The target is the sulfur carrier subunit of molybdopterin synthase from Glomeromycetes fungi, a small protein that delivers sulfur for making the molybdenum cofactor. Its binding site spans a strand, the following loop and one face of a helix.

Target sequence: MSKEFTVLYFASARDATNVQSEKISLPPQSTSISLENLTILLKRRHEKLAPILENSLYAINMEYVENDDQTILVKEGDEVAVIPPVSGG

Starting binder, a nanobody (VHH): QVQLQESGGGLVQAGGSLRLSCAASGNTFGLDLMGWYRQAPGKERELVASIFLMEITNYADSVKGRFTISRDNAKNTVYLQMNSLKPEDTAVYYCAALKSRGITSLELREDDVTYWGQGTQVTVSS

Backbone model:
Amino acid sequence: MSKEFTVLYFASARDATNVQSEKISLPPQSTSISLENLTILLKRRHEKLAPILENSLYAINMEYVENDDQTILVKEGDEVAVIPPVSGG
Amino acid sequence: QVQLQESGGGLVQAGGSLRLSCAASGNTFGLDLMGWYRQAPGKERELVASIFLMEITNYADSVKGRFTISRDNAKNTVYLQMNSLKPEDTAVYYCAALKSRGITSLELREDDVTYWGQGTQVTVSS
């Protein structure tokens, strides 16, 4: 029984990972992963993403994560968007 | 290269406890998903427990409530505390690990494991 959430990559984050999205499975006994641990995973999974992610915002299910709150939990079925800053402005 | 070194195995009477350790050395950056497999004579190798970083754990149903996996990231060492041991826990226990680059599941799936220890024998007498 697989519990999955999806990571979506926009703009330079998509370029850094070469994918628009990826799914990550949680173990059966786990209900969530913190943004802190997810950030560690993503940086180590995608070498080129690390510097981009440091300046990016997260949105979970289309709602921005305020104040870079790394304690927020990502659950099965969630969509976590990595949204780099937009220059020009 | 990553090397995994197990310790703590041995002979113990039923109801007893053992603590296994697995120290990782070498190029350990990103070695974030670690755990334990075991193989009893005549049986297929099975997952016992896994841990991602220090928090996300997974256990086989047969060991839930008796075994606890933990990790010291500073030492790149994973531990398996085995309590209330039963004769059916008798097996060779293997440390297993996977770098974050290879993770598609936070379960430690056998066919995704890239680093294996040599194994340590645990024998539980009745």

Both chains are numbered sequentially, not by an antibody scheme. All structures and binding changes here are computed predictions, not observations.

On the target, the strand runs from Lys23 to Ser25, the loop from Leu26 to Ile33, and the helix presents Asn37, Ile40, Leu41, Arg44 and Arg45. The binder's CDR1 reaches Arg44, its CDR2 meets the helix and loop, and its CDR3 stretches from the arginines to the strand. Each mutant is compared with the template, the best design so far.

We begin with M54G/R101A/D112E. Binder Arg101, in CDR3, makes a backbone hydrogen bond with target Arg45, while Met54 in CDR2 and Asp112 in CDR3 have no lasting target contact. Computationally, this mutant binds less well than the template. Ala101 only grazes the target's arginines, and binder Ser100 also loses its backbone bond to Arg45. Position 101 is the natural suspect, though the other two mutations could act through loop shape.

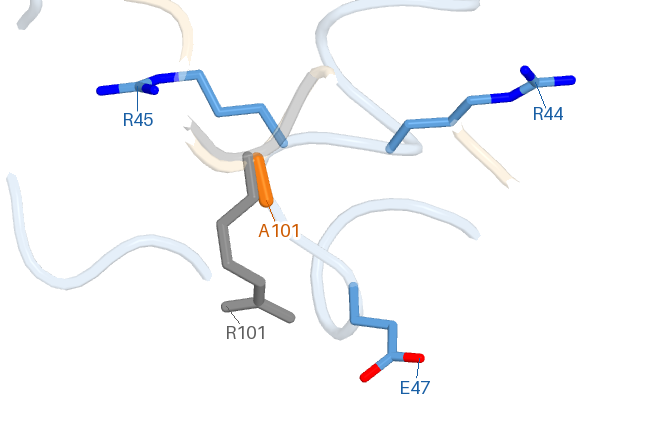
R101A beside target Arg44, Arg45 and Glu47, with the old side chain in gray, the new one in orange and target residues in blue. Throughout, dashed lines are the polar contacts of just the one model drawn; a bond that most other predictions lack is treated as absent in the text.

T57V replaces a CDR2 threonine that brushes target Gln29 and Ser30. The mutation has a neutral influence on predicted binding, and the template stays. Valine remains at the fringe of the target loop. It resembles threonine without the hydroxyl, so that group seems dispensable.

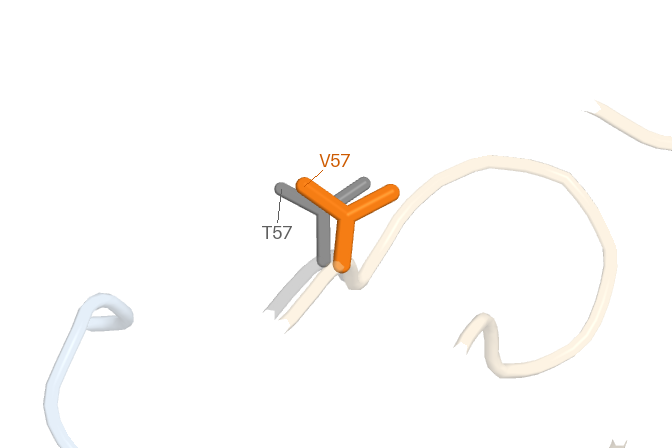
T57V, with no target residue near enough to draw.

In I56H/T104K, binder Ile56 starts out against target Pro27 and Ile33, and binder Thr104 pairs backbone to backbone with target Ser25. Predicted affinity falls steeply, and the model finds no reliable docking. Polar histidine may suit the nonpolar patch poorly, or lysine may disturb the strand pairing; the two cannot be separated.

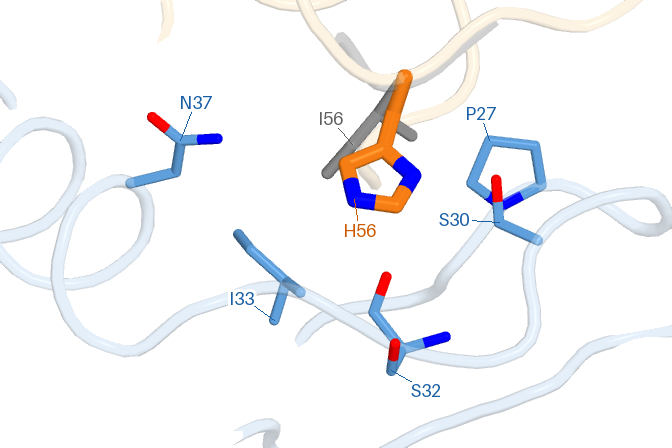
I56H, laid onto the template's pose, near target Pro27, Ser30, Ile33 and Asn37.

F52V alters the CDR2 phenylalanine that rests on target Leu41. In the model, this mutant binds far less favorably than the template, and its placement becomes uncertain. Valine is also hydrophobic, so the likely problem is size: it cannot fill the space the ring occupies against the helix.

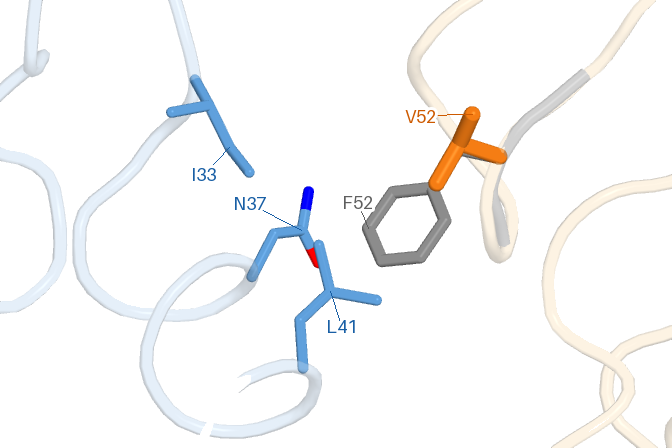
F52V near target Ile33, Asn37 and Leu41.

S105G removes a CDR3 side chain that only skims target Ser25. The mutation disfavors predicted binding, and no dependable pose emerges. So light a contact hardly explains this. Glycine may loosen the backbone between binder Thr104 and Leu106, which both hydrogen-bond to Ser25.

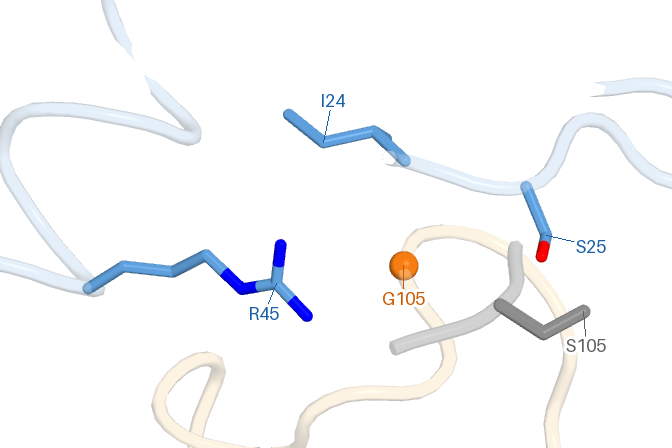
S105G near target Ile24, Ser25 and Arg45.

T57S returns to the binder threonine at the edge of target Gln29 and Ser30. Computed affinity stays level, and the template is unchanged. Serine makes the same faint contacts. With the methyl group apparently as dispensable as the hydroxyl, this position seems indifferent among small residues.

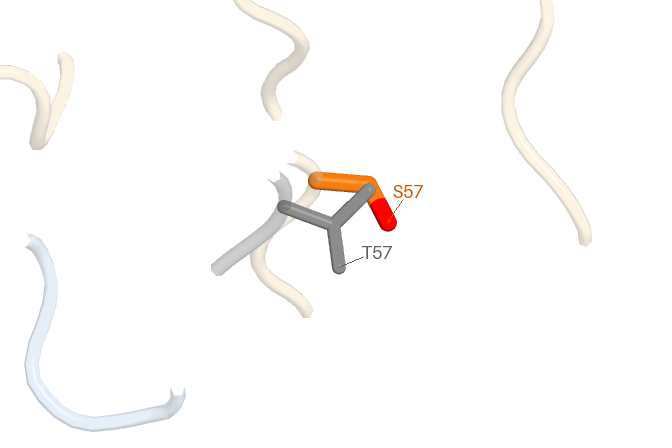
T57S, with no target residue within drawing range.

R101H changes only the binder arginine that forms a backbone bond with target Arg45. Computationally, the mutant compares unfavorably with the template. His101 just brushes Arg44, and binder Ser100 again loses its bond to Arg45, although binder Thr57 gains a backbone bond to target Ser30. Alanine and histidine give a similar picture, suggesting that arginine helps position this stretch of CDR3.

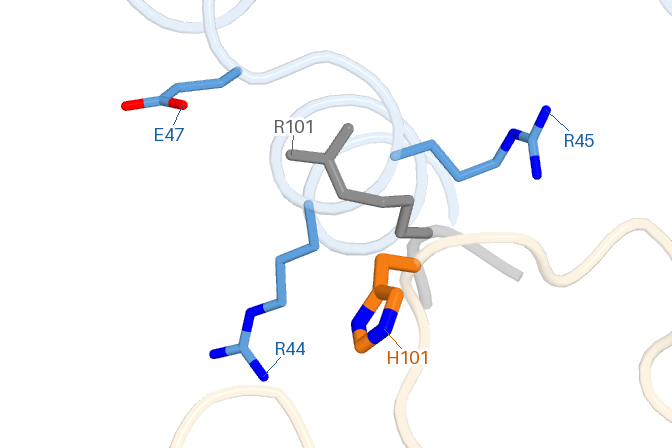
R101H beside target Arg44, Arg45 and Glu47.

D32K/F52V/E55G changes three binder residues facing the target helix: Asp32 forms a salt bridge with Arg44, Phe52 lies on Leu41, and Glu55 hydrogen-bonds to Asn37. The combination strongly disfavors predicted binding and leaves no credible pose. Lysine beside arginine should be repulsive, but F52V is already very damaging alone, so we learn little about the other two mutations.

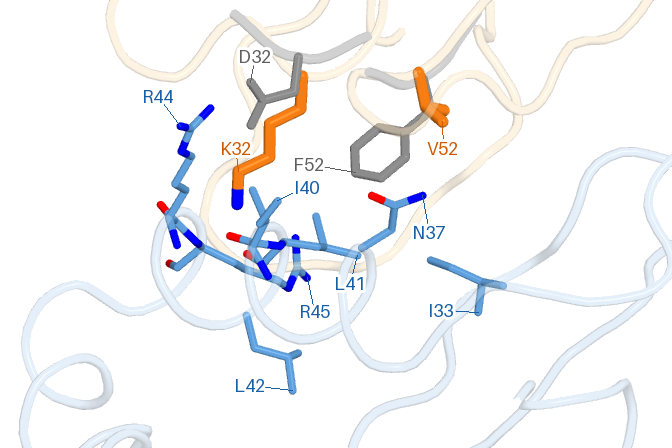
D32K and F52V, laid onto the template's pose, near target Ile33, Asn37, Leu41, Arg44 and Arg45.

F29Y adds a hydroxyl to a CDR1 ring in marginal contact with target Arg44. Predicted affinity rises, and this mutant becomes the template. Tyr29 now packs against the arginine. Aromatic rings pair well with guanidinium groups, and tyrosine's polar tip plausibly suits this charged neighborhood better than phenylalanine does.

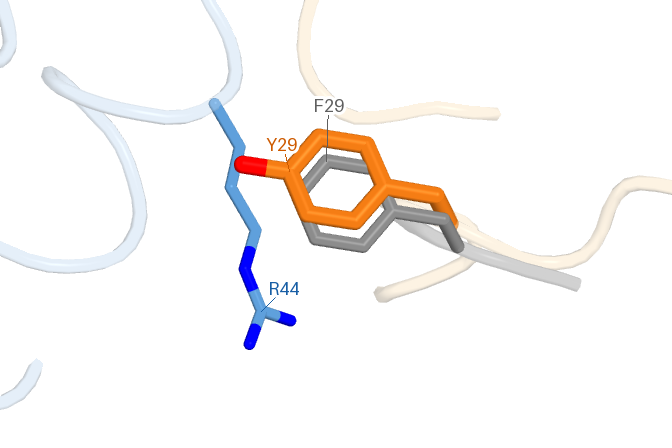
F29Y beside target Arg44.

Next is F52D/I56Y/S105H. Binder Phe52 covers target Leu41, Ile56 covers Pro27 and Ile33, and Ser105 lightly meets Ser25. The mutant is computed to bind far less well than the template, with no trustworthy docking. A carboxylate in place of the ring on Leu41 is a likely cause, though tyrosine might crowd the target loop and histidine may contribute too.

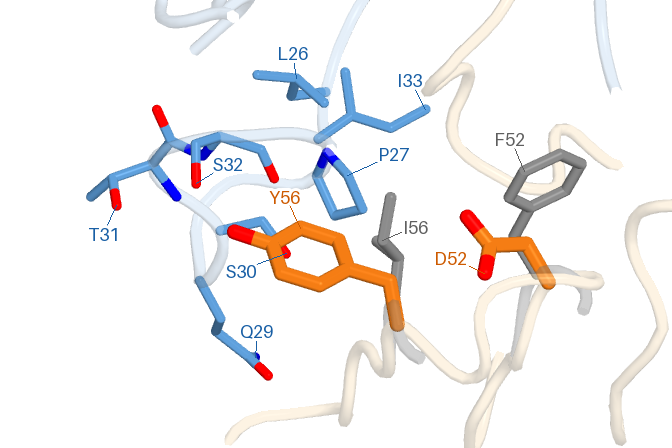
I56Y and F52D, laid onto the template's pose, near target Leu26, Pro27, Ser30 and Ile33.

In T57Y/I103E/E107I, binder Thr57 borders the target loop, Ile103 makes a backbone bond with target Arg45, and Glu107 leans on target Pro28. These mutations strongly disfavor modelled binding, and the complex cannot be placed reliably. Glutamate at 103 would bring a charge close to hydrophobic Leu41 on the target, which may be costly, but no mutation is isolated.

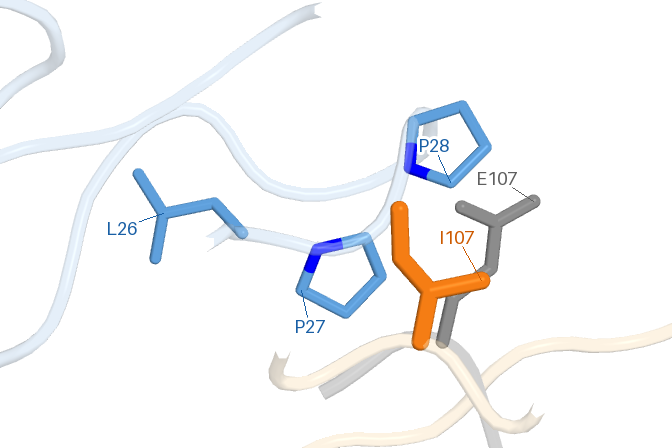
E107I near target Leu26, Pro27 and Pro28.

G30A/I56L involves a CDR1 glycine that grazes target Arg44 and the CDR2 isoleucine on target Pro27 and Ile33. Predicted affinity increases, making this the new template. Ala30 packs on Arg44, Leu56 keeps both hydrophobic partners, and binder Ile103 settles onto target Leu41. Meanwhile binder Tyr29 loses its packing on Arg44, Asn58 its bond to target Gln29, and Ser100 its bond to Arg45. Better nonpolar fit may outweigh these losses, though neither mutation can take the credit alone.

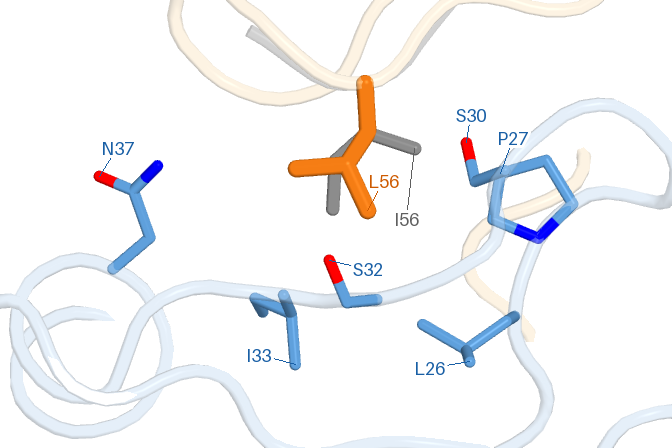
I56L near target Leu26, Pro27, Ser30 and Ile33.

E55S/S105Y/E107G changes the binder glutamate bonded to target Asn37, the serine skimming Ser25, and the glutamate on Pro28. Computationally, the mutant binds more favorably than the template and replaces it. Ser55 and Gly107 make only faint contacts, but Tyr105 lies across target Ser25, Leu26 and Pro27. Binder Phe52 gains target Ile33 and Leu56 gains Ser30, while Leu106 leaves Pro27 and Asp32 keeps only its salt bridge to Arg44. Aromatic rings stack well on proline, so the tyrosine is a plausible contributor.

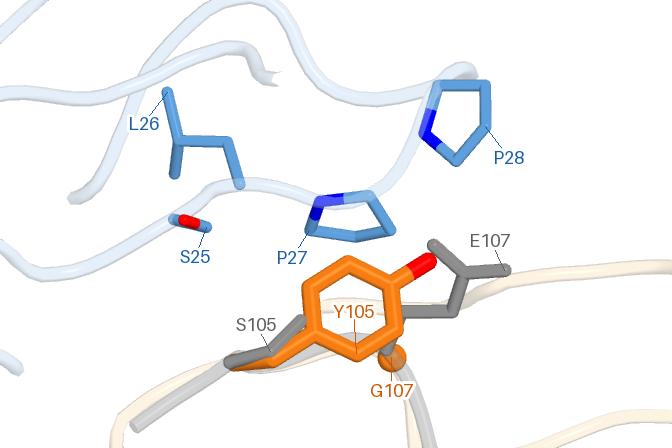
S105Y and E107G beside target Ser25, Leu26, Pro27 and Pro28.

Y105H/G107S alters that broadly packed tyrosine and the binder glycine just touching target Pro27. The pair strongly disfavors predicted binding. His105 retains only Ser25, while binder Ser107 and Leu106 now press on Pro27 and Ser55 bonds to target Asn37. These gains apparently cannot replace the larger ring, although serine at 107 may carry a cost of its own.

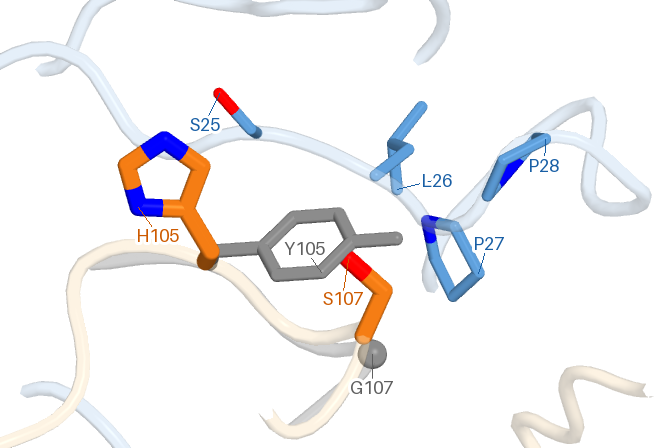
Y105H and G107S beside target Ser25, Leu26, Pro27 and Pro28.

I103A shortens the CDR3 residue that packs on target Leu41 and makes a backbone bond with Arg45. Computed affinity drops sharply, and no convincing pose remains. Alanine can offer the same backbone groups, so the loss points to isoleucine's hydrophobic bulk against the helix.

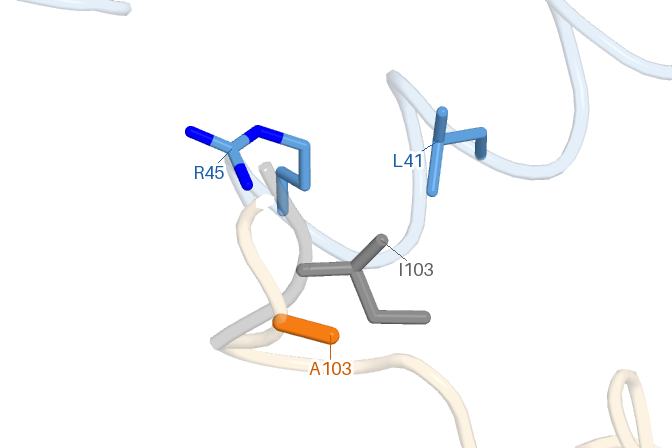
I103A near target Leu41 and Arg45.

Y105S restores the original serine in place of the binder ring covering target Ser25, Leu26 and Pro27. In the model, the mutant binds less favorably than the template. Ser105 merely brushes Ser25, and the interface shifts: binder Leu56 loses target Ile33, Ile103 loses Leu41 and Arg101 loses its bond to Arg45. New contacts from binder Ser55, Ser100 and Leu106 do not compensate. This single reversal shows that the tyrosine itself matters in the model, perhaps also by seating the rest of the binder.

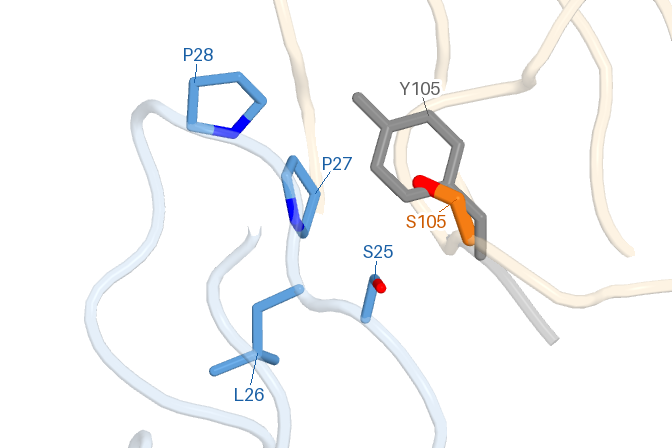
Y105S beside target Ser25, Leu26, Pro27 and Pro28.

G102P replaces a CDR3 glycine in slight contact with target Arg45. The mutation strongly disfavors predicted binding, leaving the docking unresolved. Proline restricts backbone angles and lacks an amide hydrogen, so it probably distorts the segment between binder Arg101 and Ile103, both bonded to Arg45.

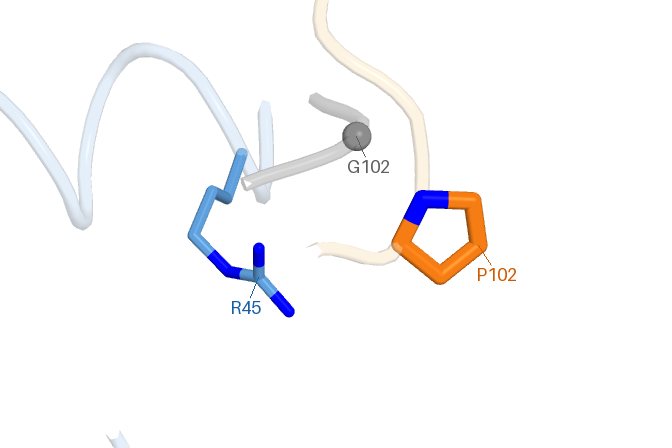
G102P beside target Arg45.

A30V/D32I changes two CDR1 residues that engage target Arg44, the alanine by packing and the aspartate by a salt bridge. Predicted affinity falls a long way, with no reliable pose. Isoleucine cannot balance the arginine's charge, and valine may be too bulky where alanine fits; either could be responsible.

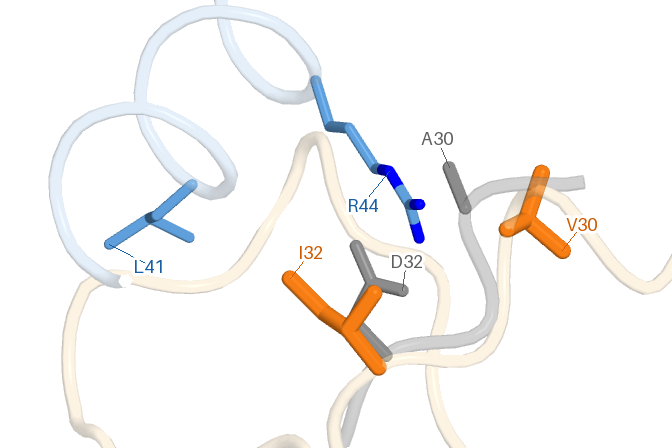
D32I and A30V near target Leu41 and Arg44.

S100T adds a methyl group to the CDR3 serine packed against target Arg44. Computationally, the mutant binds far less well than the template. Thr100 only grazes Leu41, Arg44 and Arg45, and binder Phe52 loses target Ile33, although binder Leu106 gains Leu41. The branched side chain probably lacks room and nudges the binder out of its seat.

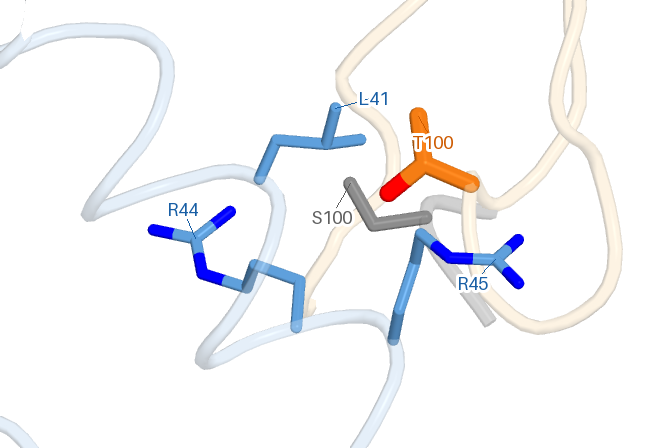
S100T near target Leu41, Arg44 and Arg45.

The best design overall carries F29Y/G30A/E55S/I56L/S105Y/E107G. It is predicted to bind far better than the starting nanobody, with a confidently modelled interface.

Final sequence: QVQLQESGGGLVQAGGSLRLSCAASGNTYALDLMGWYRQAPGKERELVASIFLMSLTNYADSVKGRFTISRDNAKNTVYLQMNSLKPEDTAVYYCAALKSRGITYLGLREDDVTYWGQGTQVTVSS

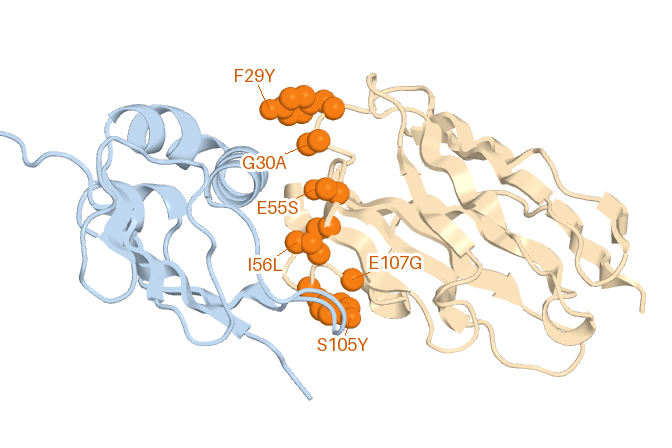
The whole final complex, with the target in pale blue, the binder in pale orange and side chains that differ from the start as orange spheres.

What does this target want from a binder? The predictions favor hydrophobic bulk over its Pro27, Ile33 and Leu41: phenylalanine at binder position 52, isoleucine at 103 and an aliphatic residue such as leucine at 56. They favor tyrosine at 105, lying across the junction of the target's strand and loop, while the backbones of binder residues 104 and 106 pair with Ser25.

Around target Arg44 and Arg45, the predictions favor small, unbranched Ser100, together with Arg101 and a flexible Gly102. Tyr29 also helps when introduced, although its packing does not persist. Ala30 and the salt-bridging Asp32 look worth keeping, but neither is tested alone. Binder position 57 accepts threonine, serine or valine, and the best design does without the glutamates at 55 and 107.

The changes to avoid, by these predictions, are shrinking binder residues 52, 103 or 105, branching at 100, proline at 102 and histidine at 101. Charged or polar groups on the hydrophobic patch, and loss of the acid facing Arg44, also look risky, though that evidence comes only from combined mutations.